Biochemist: The target is the citrate lyase acyl carrier protein from Synergistales, possibly just one domain of it, and the binder is a 119-residue nanobody.

The target sequence is: MIQKRRGQAGSLESCDALVIVELSDDEKGLLLDLDSPSLLSYEEDMKNAVIDTLSSLGVADALVKVQDRGSLDCTLRARVETAVRRALSTQKNGEMR

The starting nanobody is: QVQLVESGGGLVQAGGSLRLSCGASGTPVSYLKMGWYRQASGKQRELVASIIGYDYTTYADSVKGRFTISRDNAKNTVYLQMNSLKPEDTAVYYCKAARLLHGRRVPYWGQGTQVTVSS

In silico complex, binder last:
Amino acid sequence: MIQKRRGQAGSLESCDALVIVELSDDEKGLLLDLDSPSLLSYEEDMKNAVIDTLSSLGVADALVKVQDRGSLDCTLRARVETAVRRALSTQKNGEMR
Amino acid sequence: QVQLVESGGGLVQAGGSLRLSCGASGTPVSYLKMGWYRQASGKQRELVASIIGYDYTTYADSVKGRFTISRDNAKNTVYLQMNSLKPEDTAVYYCKAARLLHGRRVPYWGQGTQVTVSS
């Protein structure tokens, strides 16, 4: 059975990124959908920001969508972390049994 | 490089309890998605439970309410508490970990521990 939990952080404002994280049990690793005006110059840096943040939180399986509007590296990392933590907290809080 | 060692399996009567342990080495368990799988004779290996962080847990429907996965970061160990055991829980139980390394999912498996539930 595949269970998906979702968290979101950030915005579509200038210098920000909207990040959506769906945690899954399908063992397919990271599926990253990255939309940014910065891709031609910074794609690897942006991918590494996402990957490093997921790894530090023990996440191995997730769908991550990033709609970037010129975020700094530190902003992107913060949005990914917040989205992941919200997805994880929904599991704990959502167990209103 | 990551090594997983299971312990705690054995023979138990129906209705009884066991706690399985999975000790990890090579990386902190906080960097790992941890889980327990089981394989009964002649059957496919199936997910029993998984954990991310302290309390993001997932369980197979057949074990919900009876099994609890937990993690102890100080001991670098993940546990599976199995209560109200049934003969159908008889299987080899495997600890599994996964992490992202450079964007790639890397799995690790333990060697397994037998759990036998007698009626």

What does the site look like?

Structural biologist: I number each chain sequentially, not by an antibody scheme. The target offers a helical stretch from I51 to L57 and another bearing E81, V84, R85 and L88. Strands supply R5 and L30, while loops supply M1, I2, G29, G58 to A60 and the acidic D25, E27 and D61. All the structures and binding effects we discuss are computed, not measured.

Biochemist: Each variant is compared with the best design so far, the baseline. What about S30N, S50I and G103I together? Binder S30 in CDR1 grazes target S56, L57 and G58, S50 in CDR2 grazes target D25, and G103 in CDR3 grazes target I51.

Structural biologist: The predicted effect is strongly negative, and no reliable complex emerges. All three side chains grow, so crowding is possible, but no single edit can be blamed.

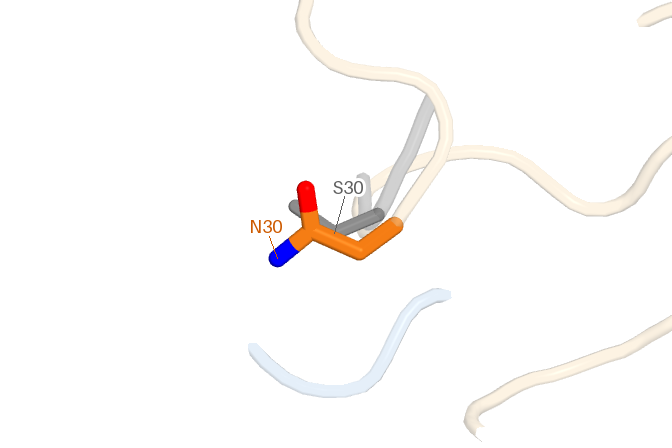
S30N overlaid on the baseline pose, with old side chains gray, new ones orange and target residues blue throughout, though none is near enough to draw here. Each close-up shows one of several predicted models, with close polar atoms joined by dashes; only those that persist from model to model count as bonds in the text.

Biochemist: And G103F alone, replacing the glycine beside target I51?

Structural biologist: Predicted affinity is much lower, with no dependable pose. The loop may need glycine's backbone freedom, or lack room for a ring.

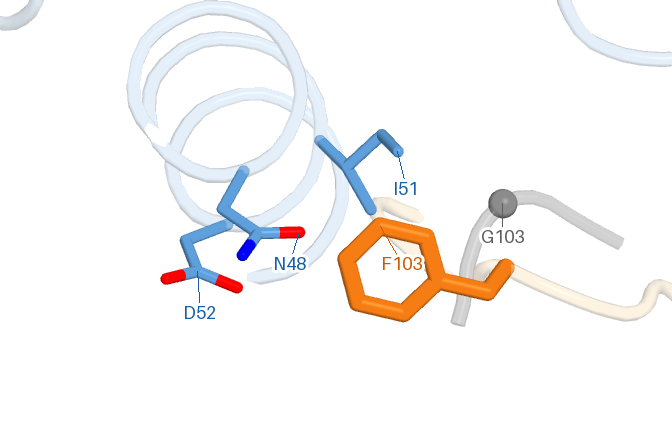
G103F overlaid on the baseline pose, with target N48, I51 and D52.

Biochemist: In CDR2, binder Y56 rests against target R5, L23, L88 and Q91. What does Y56G do?

Structural biologist: It is predicted to be very harmful, and the nanobody's placement becomes uncertain. Removing the ring probably takes away a broad packing surface that glycine cannot replace.

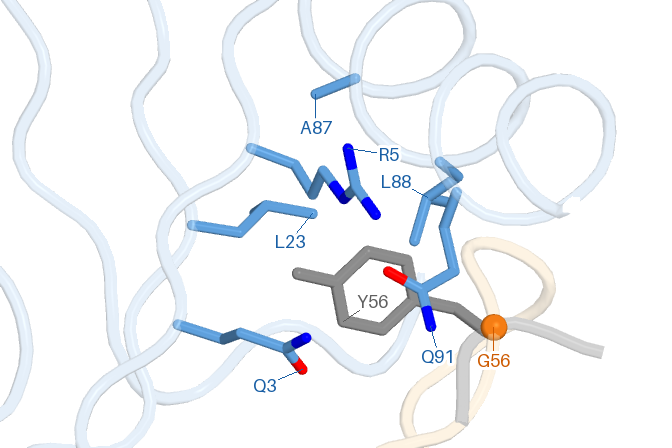
Y56G overlaid on the baseline pose, with target R5, L23, L88 and Q91.

Biochemist: Binder R99 in CDR3 only brushes target S55 and A60. How does R99E fare?

Structural biologist: The calculation strongly disfavors it in this baseline and finds no convincing pose. The edit reverses a charge, but such faint contacts don't explain the result.

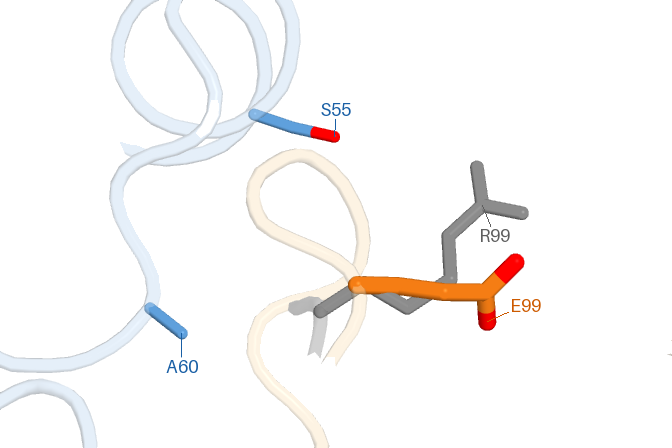
R99E overlaid on the baseline pose, with target S55 and A60.

Biochemist: What about S50G, removing the binder serine that skims target D25?

Structural biologist: Predicted affinity falls sharply, and the binding mode is unresolved. Little direct contact is at stake, so the serine may instead help support the nanobody's own binding surface.

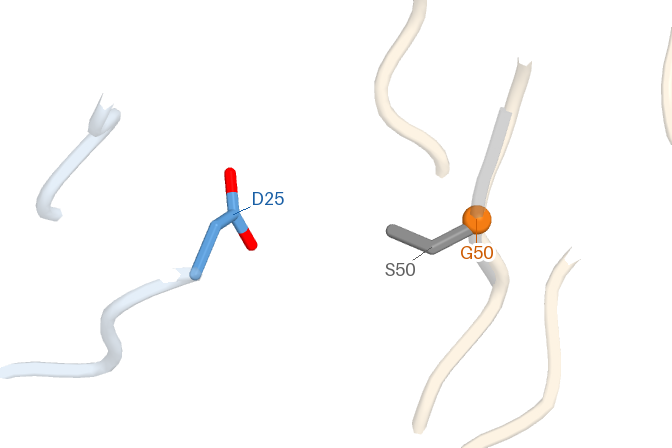
S50G overlaid on the baseline pose, with target D25.

Biochemist: And R99Y, putting a ring on the binder near target S55 and A60?

Structural biologist: The predicted effect is heavily negative, again without a trustworthy complex. Neither replacement for arginine suits this baseline, and the contacts leave the reason open.

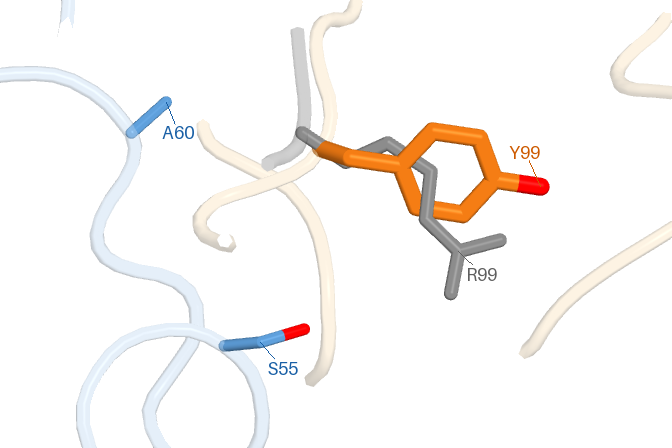
R99Y overlaid on the baseline pose, with target S55 and A60.

Biochemist: S50D puts an acid where the binder's serine lightly meets target D25. What happens?

Structural biologist: Predicted affinity is far lower. The aspartate makes no consistent target contact, and binder Y56 loses its packing against target L23. Repulsion from D25 may contribute, although glycine's result suggests that losing the serine matters in itself.

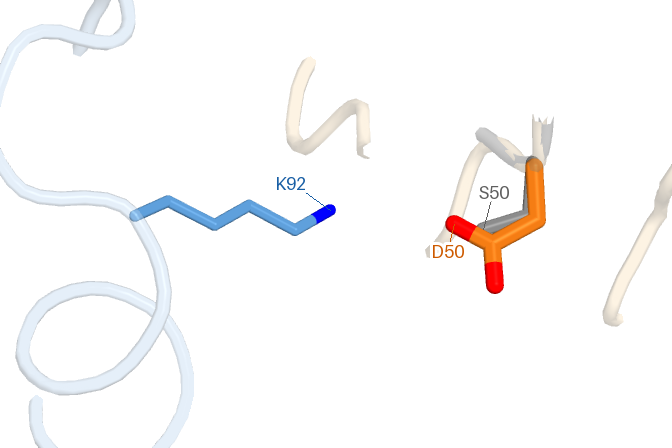
S50D with the old binder overlaid on the new pose, showing target K92.

Biochemist: Binder R105 in CDR3 lies against target E27, G29 and D61, forming salt bridges with both acids. What about R105I?

Structural biologist: It is strongly disfavored by the calculation, and no pose is well supported. Isoleucine probably leaves those carboxylates facing a greasy group with no hydrogen bond to offer.

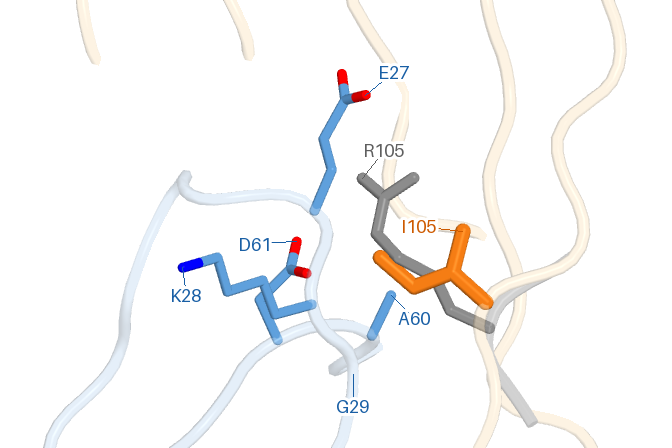
R105I with target E27, K28, G29, A60 and D61.

Biochemist: In CDR1, binder K33 forms salt bridges with target D25 and D61, hydrogen-bonds to the backbone of S24 and contacts A60. What does K33N do?

Structural biologist: The predicted effect is large and negative, leaving the complex ill-defined. Asparagine is shorter and neutral, so it likely lacks both the reach and the charge to serve this acidic patch.

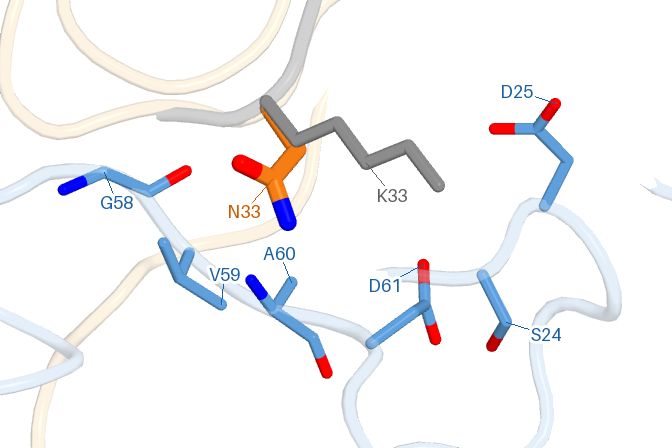
K33N overlaid on the baseline pose, with target S24, D25, A60 and D61.

Biochemist: Binder D55 in CDR2 packs against target K92 and forms a salt bridge with it. How about D55P?

Structural biologist: That is predicted to be very harmful, with no credible pose. Proline removes the charge and constrains the loop's backbone, and either change could be responsible.

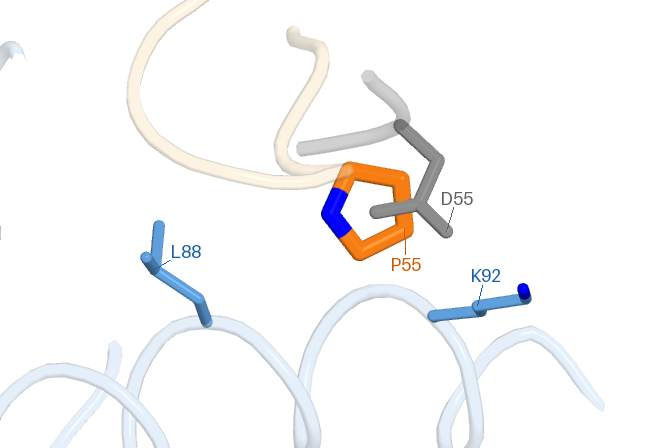
D55P overlaid on the baseline pose, with target L88 and K92.

Biochemist: Binder I52, also in CDR2, leans on target L88. What comes of I52N?

Structural biologist: Predicted affinity drops steeply. The asparagine only grazes target G58 and L88. Binder Y54 gains contacts with target R85 and L88, including a hydrogen bond to R85, but binder D55 loses target K92 and binder Y56 loses target L23. A small polar group probably offers too little packing surface here.

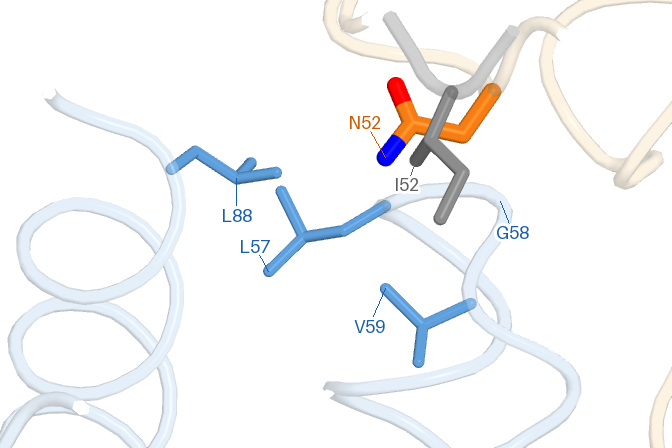
I52N with target L57, G58, V59 and L88.

Biochemist: What about R105N, at the binder arginine that bridges target E27 and D61?

Structural biologist: The predicted effect is positive, and this variant becomes the baseline. Asparagine stays against E27 and hydrogen-bonds to D61. Binder L100 adds packing with target G29 and I51, and binder G103 gains a backbone-to-backbone hydrogen bond with target L30. In exchange, binder K33 loses target A60 and D61, and framework Y37 loses its hydrogen bond to target E27. I infer that a shorter side chain lets CDR3 settle closer while keeping the polar contact that isoleucine cannot make.

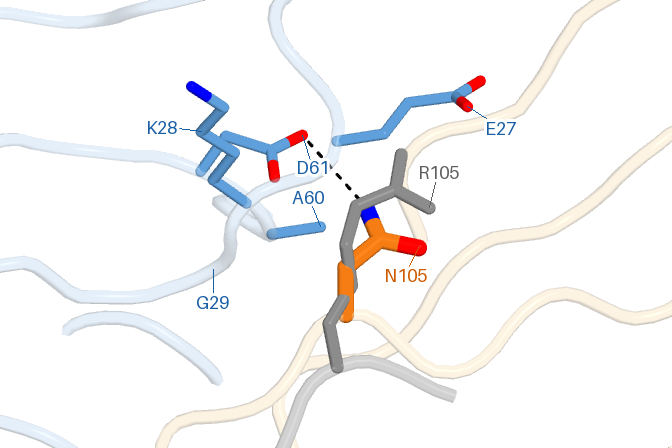
R105N with target E27, K28, G29, A60 and D61.

Biochemist: Binder L100 in CDR3 now nestles among target G29, L30, I51, L54 and A60. What does L100F do?

Structural biologist: The calculation disfavors it by a wide margin and yields no reliable pose. The pocket seems fitted to leucine's shape, and a rigid, larger ring may not enter it.

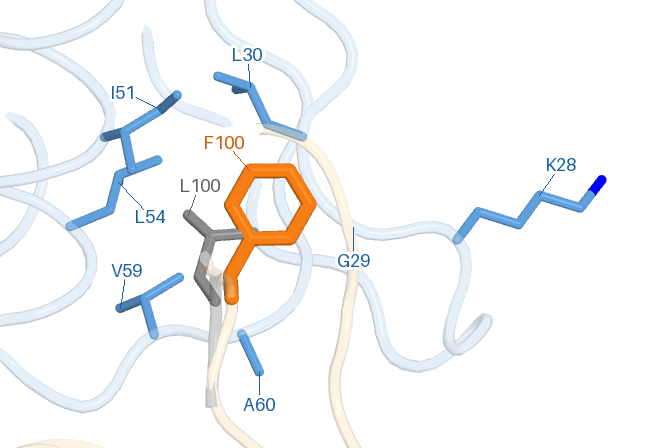
L100F overlaid on the baseline pose, with target G29, L30, I51, L54 and A60.

Biochemist: And G103E, now that this binder glycine pairs its backbone with target L30?

Structural biologist: Predicted affinity is much lower, and the placement is uncertain. Since phenylalanine is also disfavored, I suspect the trouble lies more in adding a side chain than in its charge.

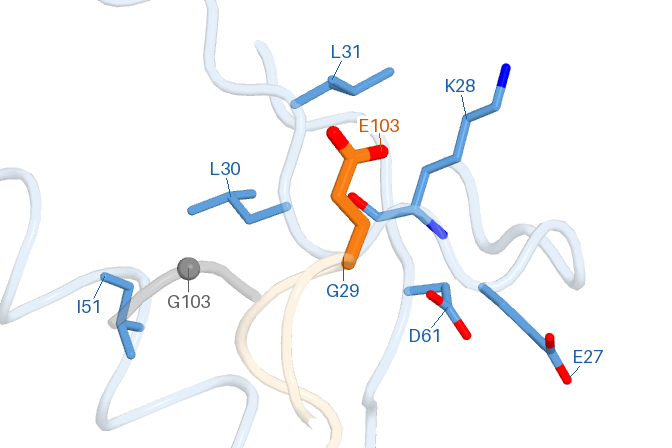
G103E overlaid on the baseline pose, with target E27, G29, L30 and I51.

Biochemist: In this baseline, binder I52 touches target G58 and L88. How does I52Y fare?

Structural biologist: Predicted affinity is higher, so I52Y joins R105N in the baseline. Tyrosine keeps both contacts, adds target V59 and hydrogen-bonds to target R5. Binder K33 recovers target A60 and its salt bridge with D61, and bonds to the backbone of S24. The ring likely supplies the packing surface that asparagine lacks, while its hydroxyl reaches a polar partner.

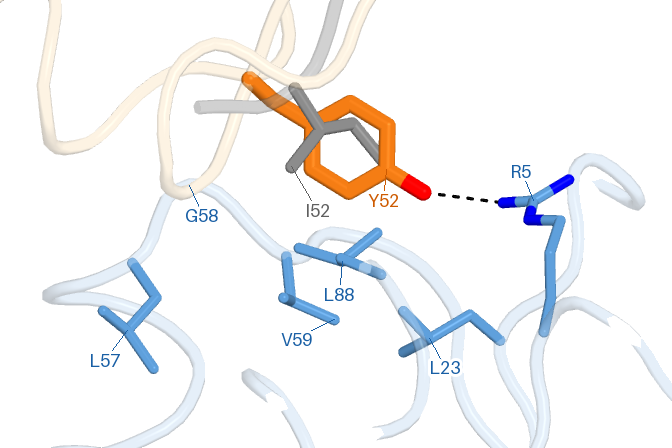
I52Y with target R5, G58, V59 and L88.

Biochemist: What about G53A, Y54F and R99E together? In CDR2, binder G53 has a backbone hydrogen bond with target L57, and binder Y54 contacts target L57 and R85 and hydrogen-bonds to E81. Binder R99 just brushes target A60.

Structural biologist: The combination is predicted to be helpful, and all three edits enter the baseline. The alanine packs against target L57, the phenylalanine covers target L57, V84 and R85 without the bond to E81, and the glutamate still hardly touches A60.

Elsewhere, binder L47 meets target M1, and binder Y52 hydrogen-bonds to the backbone of target I2. Binder K33 gives up target S24 and A60, gains a backbone bond with target G58 and no longer sits close to the like charge of target R5. Better nonpolar packing on the helices is a plausible reason, but no edit is isolated. R99E alone is strongly disfavored in the starting design, so here it could be useful, tolerated or a cost that the others outweigh.

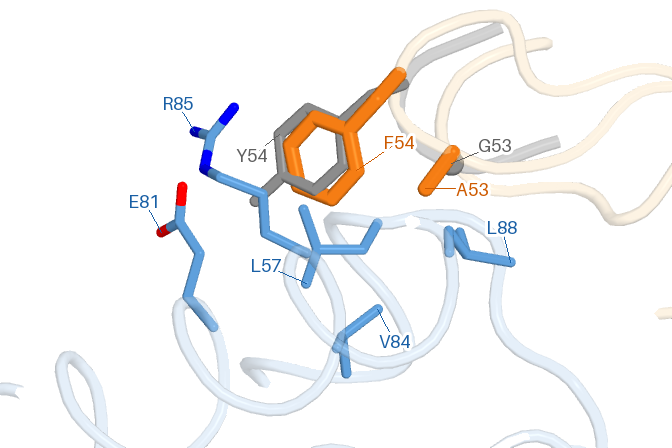
Y54F and G53A with target L57, E81, V84, R85 and L88.

Biochemist: Binder G103 still has its backbone bond to target L30. What happens with G103Y?

Structural biologist: The predicted effect is strongly negative. Tyrosine packs against target I51, but the bond to L30 disappears and the pose shifts. Binder L100 loses I51, and binder T58 loses a hydrogen bond to the backbone of target M1. The new contact seems to come at the price of displacing the loop.

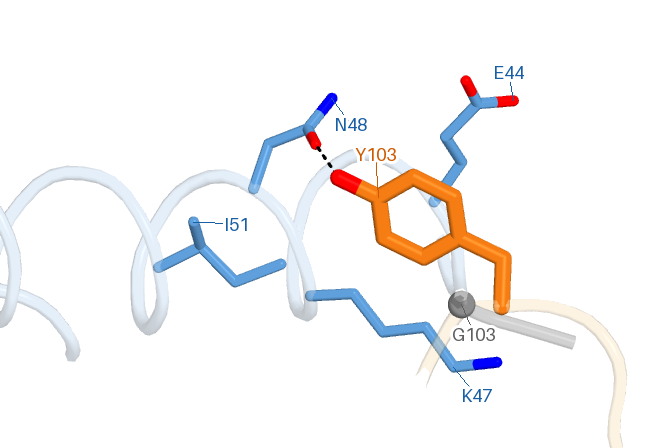
G103Y with the old binder overlaid on the new pose, showing target E44, K47, N48 and I51.

Biochemist: And G103W, at that same binder glycine opposite target L30?

Structural biologist: It is predicted to be very harmful, with no dependable complex. As with the other side chains here, the likely problem is keeping the loop close enough to pair backbones.

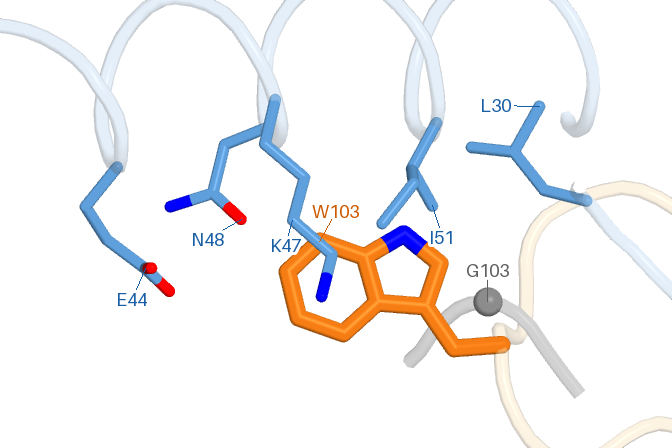
G103W overlaid on the baseline pose, with target L30, K47, N48 and I51.

Biochemist: Binder L100 currently contacts target G29, I51, L54 and A60. What about L100V?

Structural biologist: Predicted affinity is far lower, and no convincing pose remains. Valine is shorter and branches next to the backbone, so it probably underfills the pocket. Taken with phenylalanine, this suggests that being hydrophobic is not enough without the matching shape.

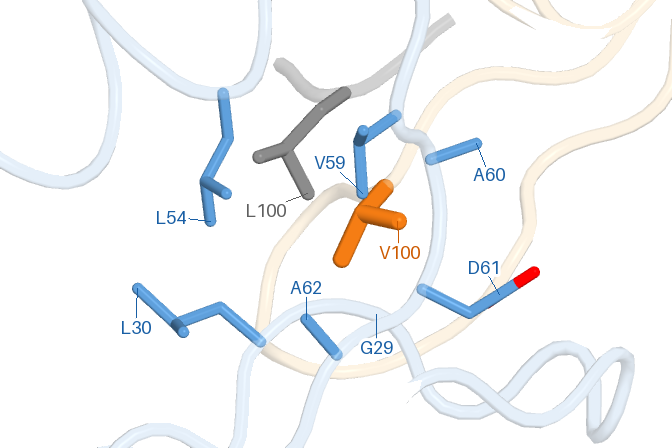
L100V overlaid on the baseline pose, with target G29, L30, L54 and A60.

Biochemist: Which design comes out best overall?

Structural biologist: The one carrying I52Y, G53A, Y54F, R99E and R105N. Its predicted affinity is much higher than the starting nanobody's, and its interface is modelled with confidence.

Its sequence is: QVQLVESGGGLVQAGGSLRLSCGASGTPVSYLKMGWYRQASGKQRELVASIYAFDYTTYADSVKGRFTISRDNAKNTVYLQMNSLKPEDTAVYYCKAAELLHGRNVPYWGQGTQVTVSS

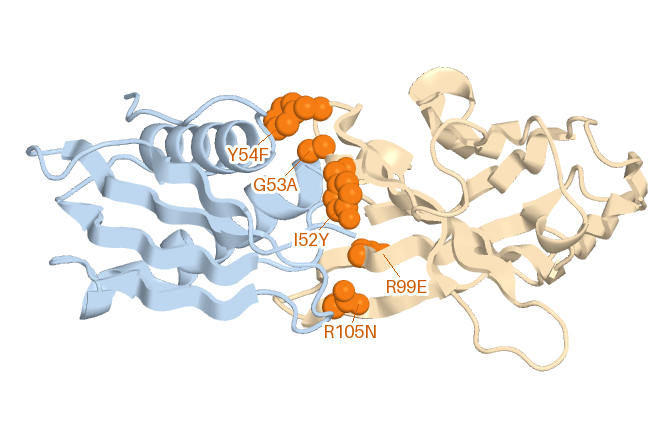
The whole final complex, with the target pale blue, the binder pale orange and side chains that differ from the start as orange spheres.

Biochemist: So what does this target want from a binder?

Structural biologist: In CDR3, the predictions favor leucine at 100 for the pocket around target I51, L54 and A60, glycine at 103 for backbone pairing with target L30, and a compact polar residue, asparagine, at 105 beside target D61. Lysines face the other acids, binder K33 pairing with target D25 and binder K96 with target E27, although K96 is never varied.

In CDR2, they favor aromatic rings. In the final model, binder Y52 packs and hydrogen-bonds with target I2 and D25, while binder Y56 covers target I2 and L88 and bonds to R5. Binder A53 and F54 lie on the helical surface around target L57, though their support comes only from a combined variant.

The predictions argue against enlarging binder G103, resizing L100, shortening K33 to asparagine or stripping the ring from Y56. They also disfavor isoleucine at binder position 105, asparagine at 52, proline at 55, and glycine or aspartate at 50. Position 99 remains unsettled, since glutamate there appears in both a disfavored variant and a favored one.